How does a small protein take hold of a surface that is greasy in the middle and charged around the edges? It has to cover the nonpolar side chains closely while leaving the charged ones in contact with water or a polar partner. That is the problem posed by this target, an HTH hxlR-type domain-containing protein from unclassified Theionarchaea, and the binder is a helical miniprotein of 77 residues.

Target sequence: MEDTQEKEPLKILFSKGTKEMLAFTVEKGAVRHKDLLQFGNPHLVNGRLQYLYSHGLLQHHFVKDDARREWYEPTEKGRKVLTCMLYLEEVVVRDFAGPCHVLAGDR

Starting binder: WSDEEEDEERFRRLLKRFSKVVKRIAKRDRERFRRAVRQFKEFVMLLVGDLDEDDGDDDDDDASELLRFYRELQRLA

In silico complex, binder last:
Amino acid sequence: MEDTQEKEPLKILFSKGTKEMLAFTVEKGAVRHKDLLQFGNPHLVNGRLQYLYSHGLLQHHFVKDDARREWYEPTEKGRKVLTCMLYLEEVVVRDFAGPCHVLAGDR
Amino acid sequence: WSDEEEDEERFRRLLKRFSKVVKRIAKRDRERFRRAVRQFKEFVMLLVGDLDEDDGDDDDDDASELLRFYRELQRLA
Repeated sequence: MEDTQEKEPLKILFSKGTKEMLAFTVEKGAVRHKDLLQFGNPHLVNGRLQYLYSHGLLQHHFVKDDARREWYEPTEKGRKVLTCMLYLEEVVVRDFAGPCHVLAGDR
Repeated sequence: WSDEEEDEERFRRLLKRFSKVVKRIAKRDRERFRRAVRQFKEFVMLLVGDLDEDDGDDDDDDASELLRFYRELQRLA
């Protein structure tokens, strides 16, 4: 299996779960794999983690000595990317959803 | 209709909507426009590295697509 960061980096970044995982990690400061399972099944979470780690948005830590603990922390890059993502989404959502939309389903 | 195609369509739709919104505020709210373009530039630089040299030739991934959108936004600035 490869965690290629070539063809899909941006799709994964905006895919379901990724922003939430990144945001949660930034908010908590450090998380373990099991803490992220609230955002998806293990296969999805593993894929998102591989993306986030390989692109430098999260830092992977593990202690080989004792409990063989693994956890993830946000990098400065990851914090900045999250901020940009939230801003981009807010710009889109606010402009499209702020006023009563012209769609027939207005309120 | 598969999950991958739905994710791909969602990503492209987000970029398209973002481009539309930025073009709209470019005429109505210059400060918000500049901030959005600056944030997008920073976003691109964070994900792609430098905007110009490393490997601009390879093309054909979503990094290239991101750069293309960025260049389009620069034309509007």

Every structure and outcome here is computed, with effects judged by comparing modelled interfaces, and nothing is measured.

At the start, the binder's first helix runs from target Lys11 and Phe14 to Val92 and Asp95. Its second lies along the target helix bearing Val81, Cys84, Tyr87 and Leu88, and its third reaches target Leu10. Each variant is compared with the working design, the best so far. Replacements always refer to the binder.

What happens to binding if we go with p.Glu8Leu + p.Gln39Thr?

Prediction: It is roughly unchanged. In the first helix, Leu8 rests against target Lys11 much as the glutamate does. In the second, the short, branched Thr39 keeps glutamine's contact with target Tyr87 and adds Cys84. The extra contact brings no evident net gain, and the starting binder remains the working design.

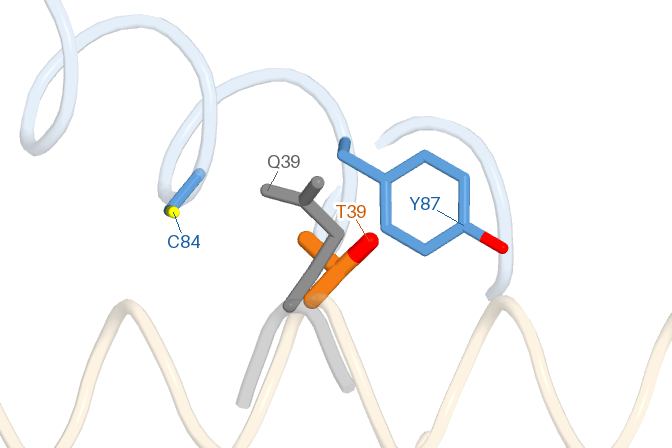
Close-up of p.Gln39Thr with target Cys84 and Tyr87, showing the old side chain in gray, the new one in orange and target residues in blue. Each close-up shows one of several predicted models, with close polar atoms joined by dashes; the text follows the consensus of the predictions, so the two can differ.

Would p.Phe40Tyr + p.Phe43Met make the binder better?

Prediction: Probably not; it looks worse. In the working design, both rings project from the second helix: Phe40 meets target Leu88, and Phe43 sits among target Leu13, Phe14, Cys84, Met85 and Leu88. The variant cannot be placed reliably. A hydroxyl in a greasy region or a flexible chain in place of a broad ring could each be responsible.

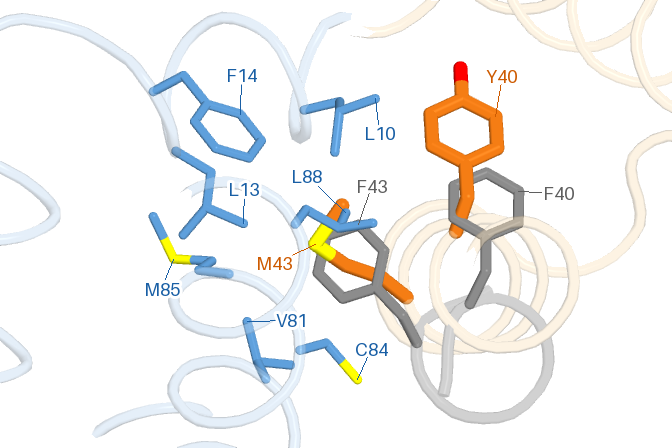
Close-up of p.Phe40Tyr + p.Phe43Met with target residues including Leu13, Phe14, Cys84, Met85 and Leu88.

Rank p.Phe18Leu + p.Arg32Ala against the working design: which binds more strongly?

Prediction: The working design, by a wide margin. Its Phe18, in the first helix, covers target Leu88 and Val92, while Arg32 in the second only grazes target Tyr87. The variant's position on the target is uncertain. Losing the ring seems the likelier cause, since leucine is nonpolar but offers less surface.

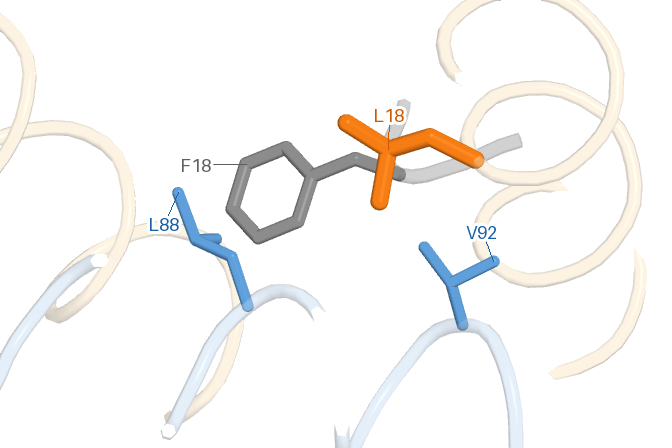
Close-up of p.Phe18Leu with target Leu88 and Val92.

How does binding respond to p.Phe18Glu + p.Leu66Phe?

Prediction: It gets much weaker, and no dependable arrangement emerges. Glutamate would put a charge against target Leu88 and Val92, which cannot compensate it for lost water. The third helix also gains bulk where Leu66 meets target Leu10, so the two effects cannot be separated.

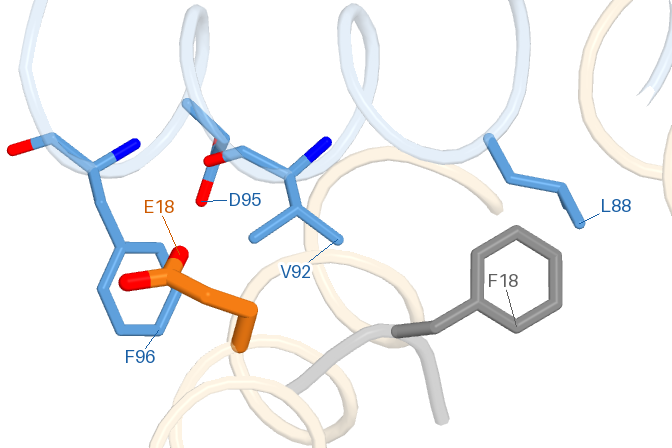
Close-up of p.Phe18Glu laid onto the earlier design's pose, with target Leu88, Val92, Asp95 and Phe96.

Would p.Leu46Pro + p.Asp62Asn improve the binder?

Prediction: Probably not; it looks far worse. Leu46, in the second helix, lies against target Lys77, Lys80 and Val81 and has a backbone hydrogen bond with Lys77. Asp62, in the third, hydrogen-bonds to the backbone of target Leu10 and Lys11. The variant has no trustworthy placement. Proline may distort the helix, and neutral asparagine may hold the backbone less well.

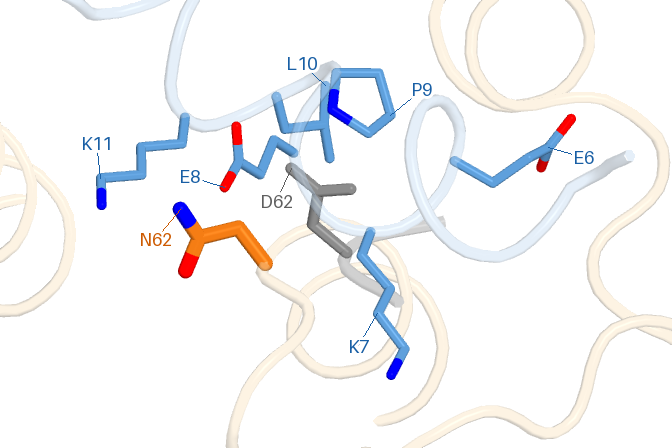
Close-up of p.Asp62Asn with the target stretch from Glu6 to Lys11.

Which binds more strongly, p.Phe18Leu + p.Arg35Val or the working design?

Prediction: The working design, by far. Valine removes the long second-helix side chain that leans on target Tyr87, and leucine again replaces the ring over target Leu88 and Val92. The modelled complex is unreliable. The same large loss with a different partner strengthens the suspicion that binder position 18 needs its ring.

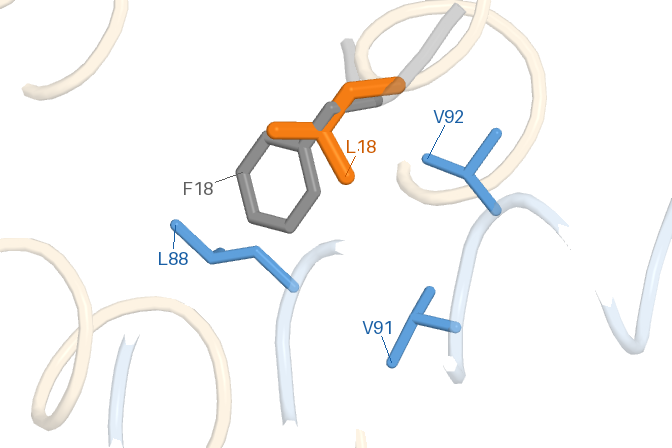
Close-up of p.Phe18Leu laid onto the earlier design's pose, with target Leu88, Val91 and Val92.

What happens to binding with p.Asp7Ala + p.Phe11Met?

Prediction: It improves. Ala7 keeps the contact with target Ser15 and adds Lys11, while Met11 stays on target Lys11 and Phe14 but leaves Leu10. Nearby, binder Asp3 gains a salt bridge with target Arg48 and binder Arg10 reaches target Phe14 and Ser15, though binder Leu14 loses target Val92. A smaller side chain and a more flexible one may let the first helix settle differently. This becomes the working design.

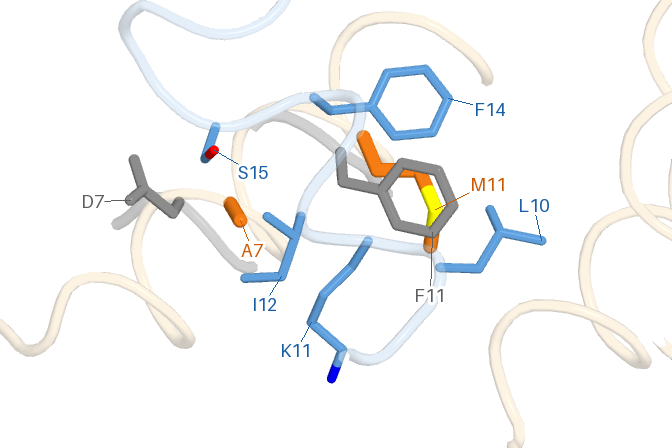
Close-up of p.Asp7Ala + p.Phe11Met with target Leu10, Lys11, Ile12, Phe14 and Ser15.

Would p.Phe18Ala + p.Phe40Val make a better binder?

Prediction: Probably not; it looks much worse. Binder Phe18 now covers target Leu88, Val91 and Val92, with binder Phe40 also on Leu88. Shrinking both presumably leaves a gap over this nonpolar patch, and the variant finds no convincing place to sit.

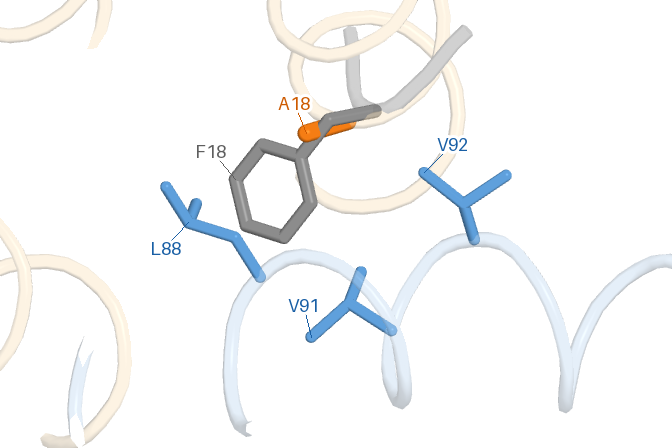
Close-up of p.Phe18Ala with target Leu88, Val91 and Val92.

Rank p.Met11Phe + p.Gly56Ala against the working design: which holds the target more strongly?

Prediction: The working design does. The restored Phe11 touches target Lys11 and Phe14, as methionine does, but binder Arg10 loses target Phe14 and Ser15, and binder Asp62 loses a salt bridge with target Lys11. This suggests that methionine accommodates its neighbours better. Loop position 56 has no lasting target contact either way, although removing glycine could affect the loop's shape.

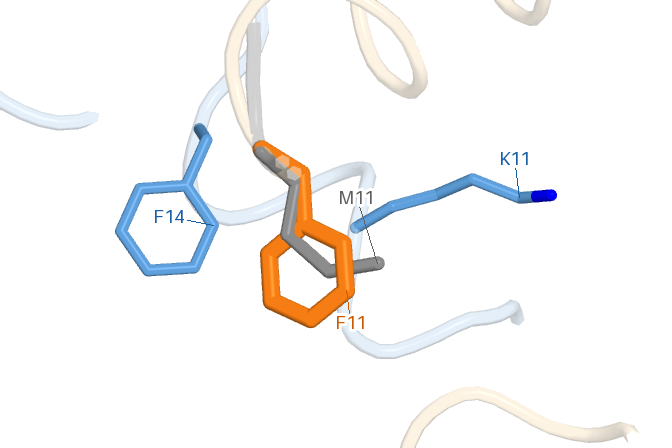
Close-up of p.Met11Phe with target Lys11 and Phe14.

What does p.Phe43Met + p.Asp62Phe do to binding?

Prediction: It weakens it greatly. The binder gives up its ring in the hollow around target Phe14 and Met85, along with the carboxylate that engages target Lys11 through both backbone and side chain. Phenylalanine cannot supply those polar bonds. With no reliable model of the complex, either loss is a plausible cause.

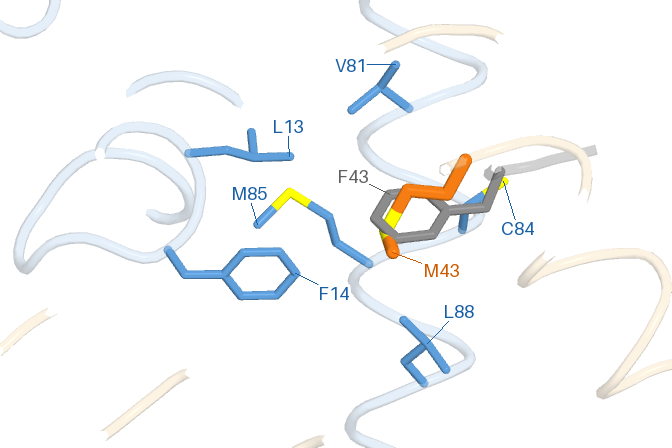
Close-up of p.Phe43Met with target Leu13, Phe14, Val81, Cys84, Met85 and Leu88.

Would the binder benefit from p.Arg32Gln + p.Phe43Leu?

Prediction: Probably not; it looks worse. Leu43 keeps target Cys84 and Met85 and picks up Val81, but loses Leu13, Phe14 and Leu88, apparently too small to span the hollow. Meanwhile, the salt bridge that binder Arg32 now makes with target Asp95 gives way to a glancing contact between Gln32 and target Arg94. Both changes may contribute.

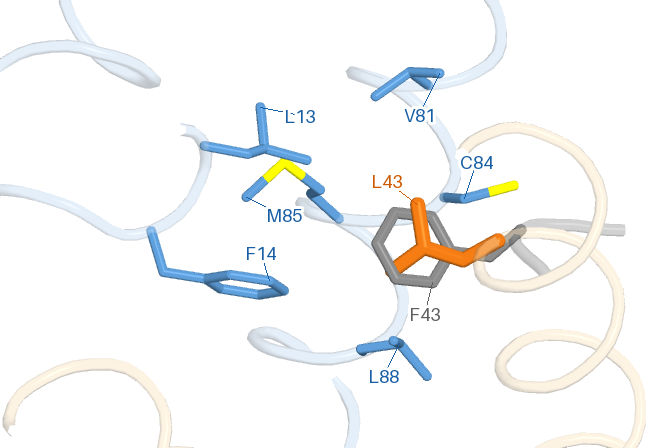
Close-up of p.Phe43Leu with target Leu13, Phe14, Val81, Cys84, Met85 and Leu88.

Between p.Leu14Tyr + p.Ala36Val and the working design, which binds more strongly?

Prediction: Neither; they look equivalent. In the first helix, Tyr14 meets target Phe14 just as leucine does. In the second, Val36 lies against target Tyr87 and Val91, replacing alanine's backbone hydrogen bond with Tyr87. Binder Val21 gains target Val92, while binder Phe18 loses Val91. The added bulk seems only to trade contacts, and the variant is set aside.

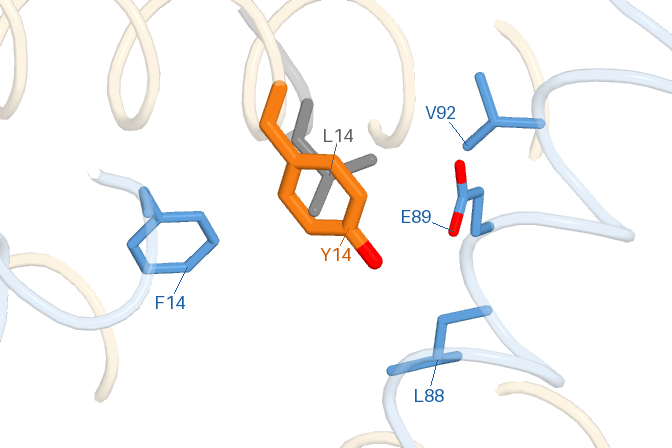
Close-up of p.Leu14Tyr with target Phe14, Leu88, Glu89 and Val92.

What happens to binding if we choose p.Ala7Val + p.Asp62Met?

Prediction: It gets weaker. Val7 shifts from target Lys11 to Phe14 while keeping Ser15. Met62 touches target Leu10, Lys11 and Phe14, but lacks aspartate's hydrogen bond and salt bridge. Binder Leu14 regains target Val92, yet binder Asp3 loses target Arg48 and binder Arg10 loses target Phe14 and Ser15. The new nonpolar contacts apparently do not repay these losses.

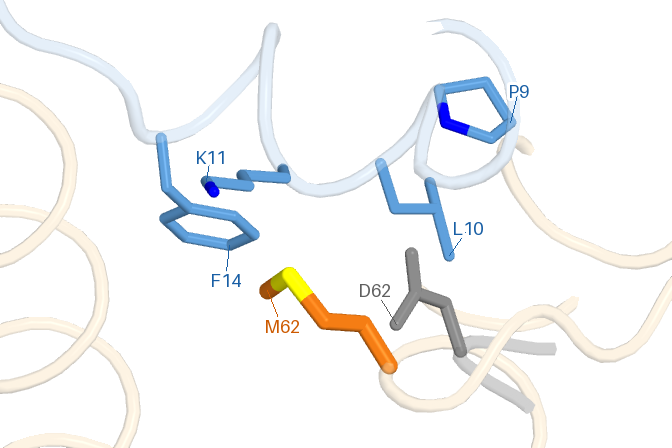
Close-up of p.Asp62Met with target Pro9, Leu10, Lys11 and Phe14.

Would p.Glu8Leu + p.Glu65Met make the binder better?

Prediction: Probably, yes. Binder Glu8 has by now formed a salt bridge with target Lys11, which Leu8 exchanges for nonpolar contact. Position 65, in the third helix, has no persistent target contact before or after. Binder Asp62 also loses its salt bridge, and binder Arg10 leaves target Ser15. These contacts do not explain the gain, though trimming a very acidic binder's charge may help. Both replacements are carried forward.

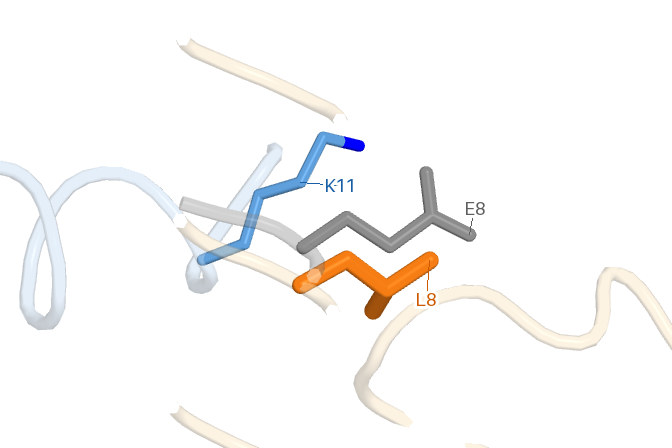
Close-up of p.Glu8Leu with target Lys11.

Rank p.Gln39Thr + p.Asp54Ala against the working design: which is the stronger binder?

Prediction: The variant appears stronger. Thr39 again adds target Cys84 to the contact with Tyr87, while loop position 54 stays clear of the target. The same threonine brings no net gain in the first variant, so the benefit may come from removing a loop charge or from the altered background. This becomes the working design.

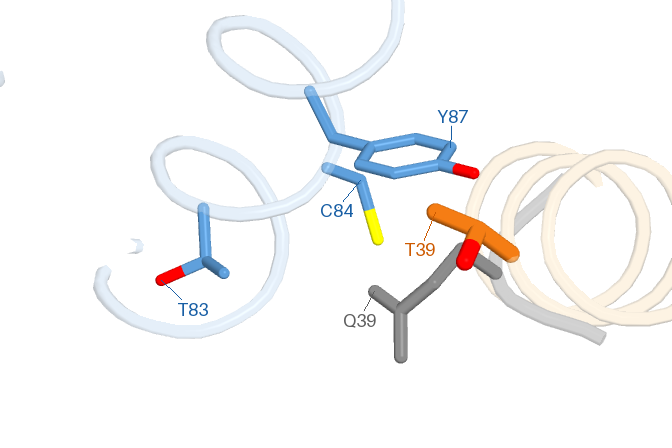
Close-up of p.Gln39Thr with target Thr83, Cys84 and Tyr87.

How does binding change with p.Leu14Phe + p.Glu31Arg?

Prediction: It gets weaker. The new ring keeps leucine's contacts with target Phe14 and Glu89 and adds Leu88. Binder Arg10, Phe18 and Thr39 also gain target Ser15, Val92 and Leu88, respectively. Position 31, in the second helix, makes no regular target contact with either charge. The contacts leave the decline unexplained, a reminder that touching more need not mean fitting better.

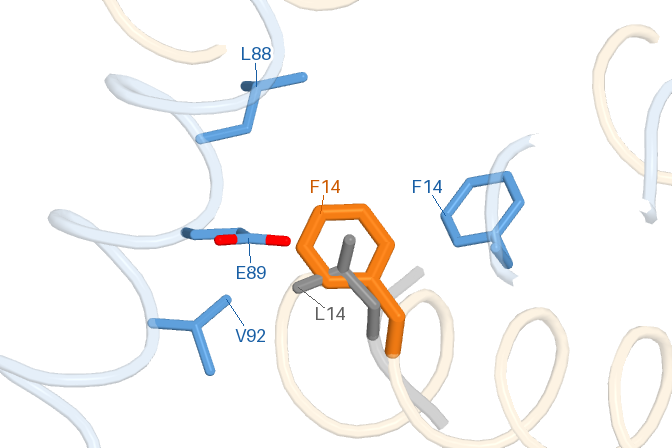
Close-up of p.Leu14Phe with target Phe14, Leu88, Glu89 and Val92.

Would p.Ala36Arg + p.Phe43His give a better binder?

Prediction: Probably not; it looks far worse, and its placement is doubtful. Histidine puts a smaller, polar ring into the greasy hollow that binder Phe43 fills. Arginine adds a long, charged chain where binder Ala36 sits close to target Tyr87. Either could disturb the seating of the second helix.

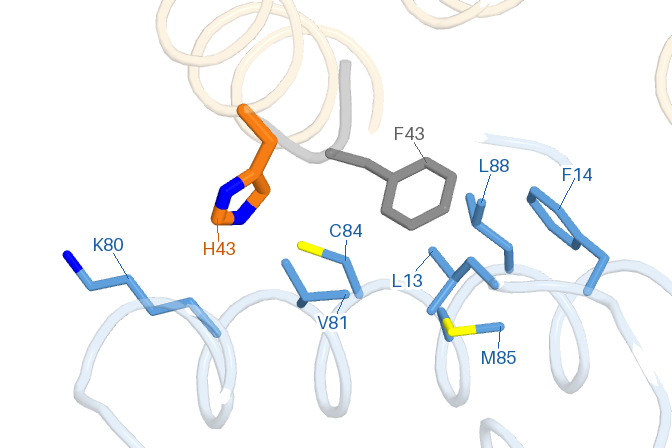
Close-up of p.Phe43His laid onto the earlier design's pose, with target residues including Leu13, Phe14, Cys84, Met85 and Leu88.

Which binds more strongly, p.Lys20Arg + p.Glu31Arg or the working design?

Prediction: Neither; they look about the same. Binder positions 20 and 31 make no sustained target contact before or after, and losing the salt bridge from binder Asp3 to target Arg48 has no evident net cost. Arg31 seems tolerable here, which hints that the phenylalanine accounts for the decline when the two are paired. The working design stays.

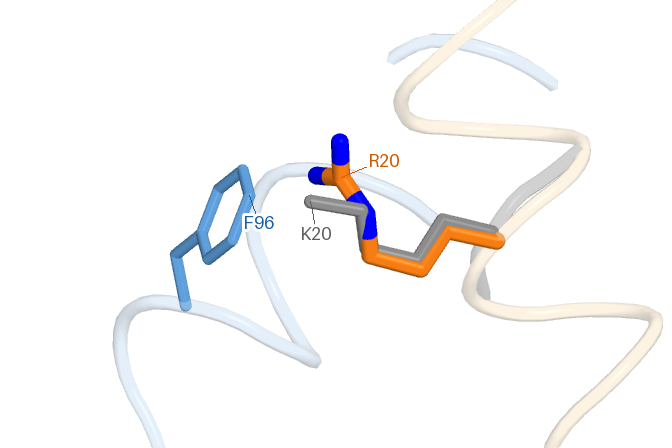
Close-up of p.Lys20Arg with target Phe96.

The best design overall carries p.Asp7Ala + p.Glu8Leu + p.Phe11Met + p.Gln39Thr + p.Asp54Ala + p.Glu65Met. It is predicted to bind far better than the starting binder, with a confidently modelled interface.

Final binder: WSDEEEALERMRRLLKRFSKVVKRIAKRDRERFRRAVRTFKEFVMLLVGDLDEADGDDDDDDASMLLRFYRELQRLA

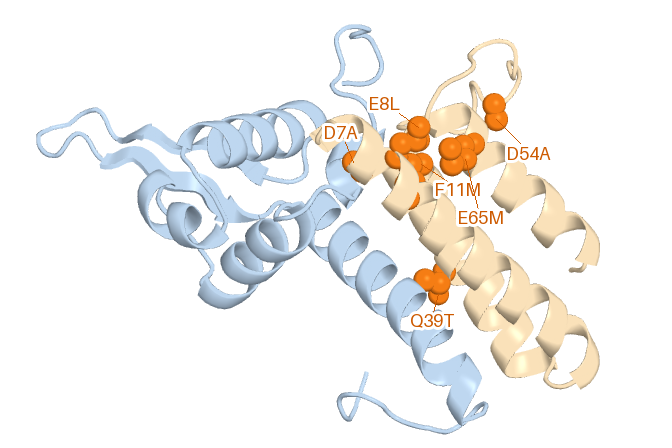
The whole final complex, with the target in pale blue, the binder in pale orange and the side chains that differ from the start as orange spheres.

What does this target want, then? The predictions favor a nonpolar core built on binder Phe43, in the hollow lined by target Leu13, Phe14, Cys84, Met85 and Leu88, and binder Phe18, over target Leu88 and Val91. Every variant that replaces either ring fares worse, although each also carries another replacement. Binder Phe40, Leu46 and Leu47 extend this nonpolar face.

Around the core, the predictions favor modest side chains: Ala7 and flexible Met11 near target Lys11, Leu14 against target Phe14, and Ala36 and Thr39 beside target Tyr87. At the rim, they favor keeping binder Asp62 to hydrogen-bond with the backbone of target Leu10 and Lys11, while binder Arg24 retains its salt bridge with target Asp95. Shedding acidic residues at binder positions 7, 8, 54 and 65 accompanies the predicted gains, though none is tested alone. The models argue against smaller or polar side chains in the core, proline in the second helix, and bulk added merely to make more contacts.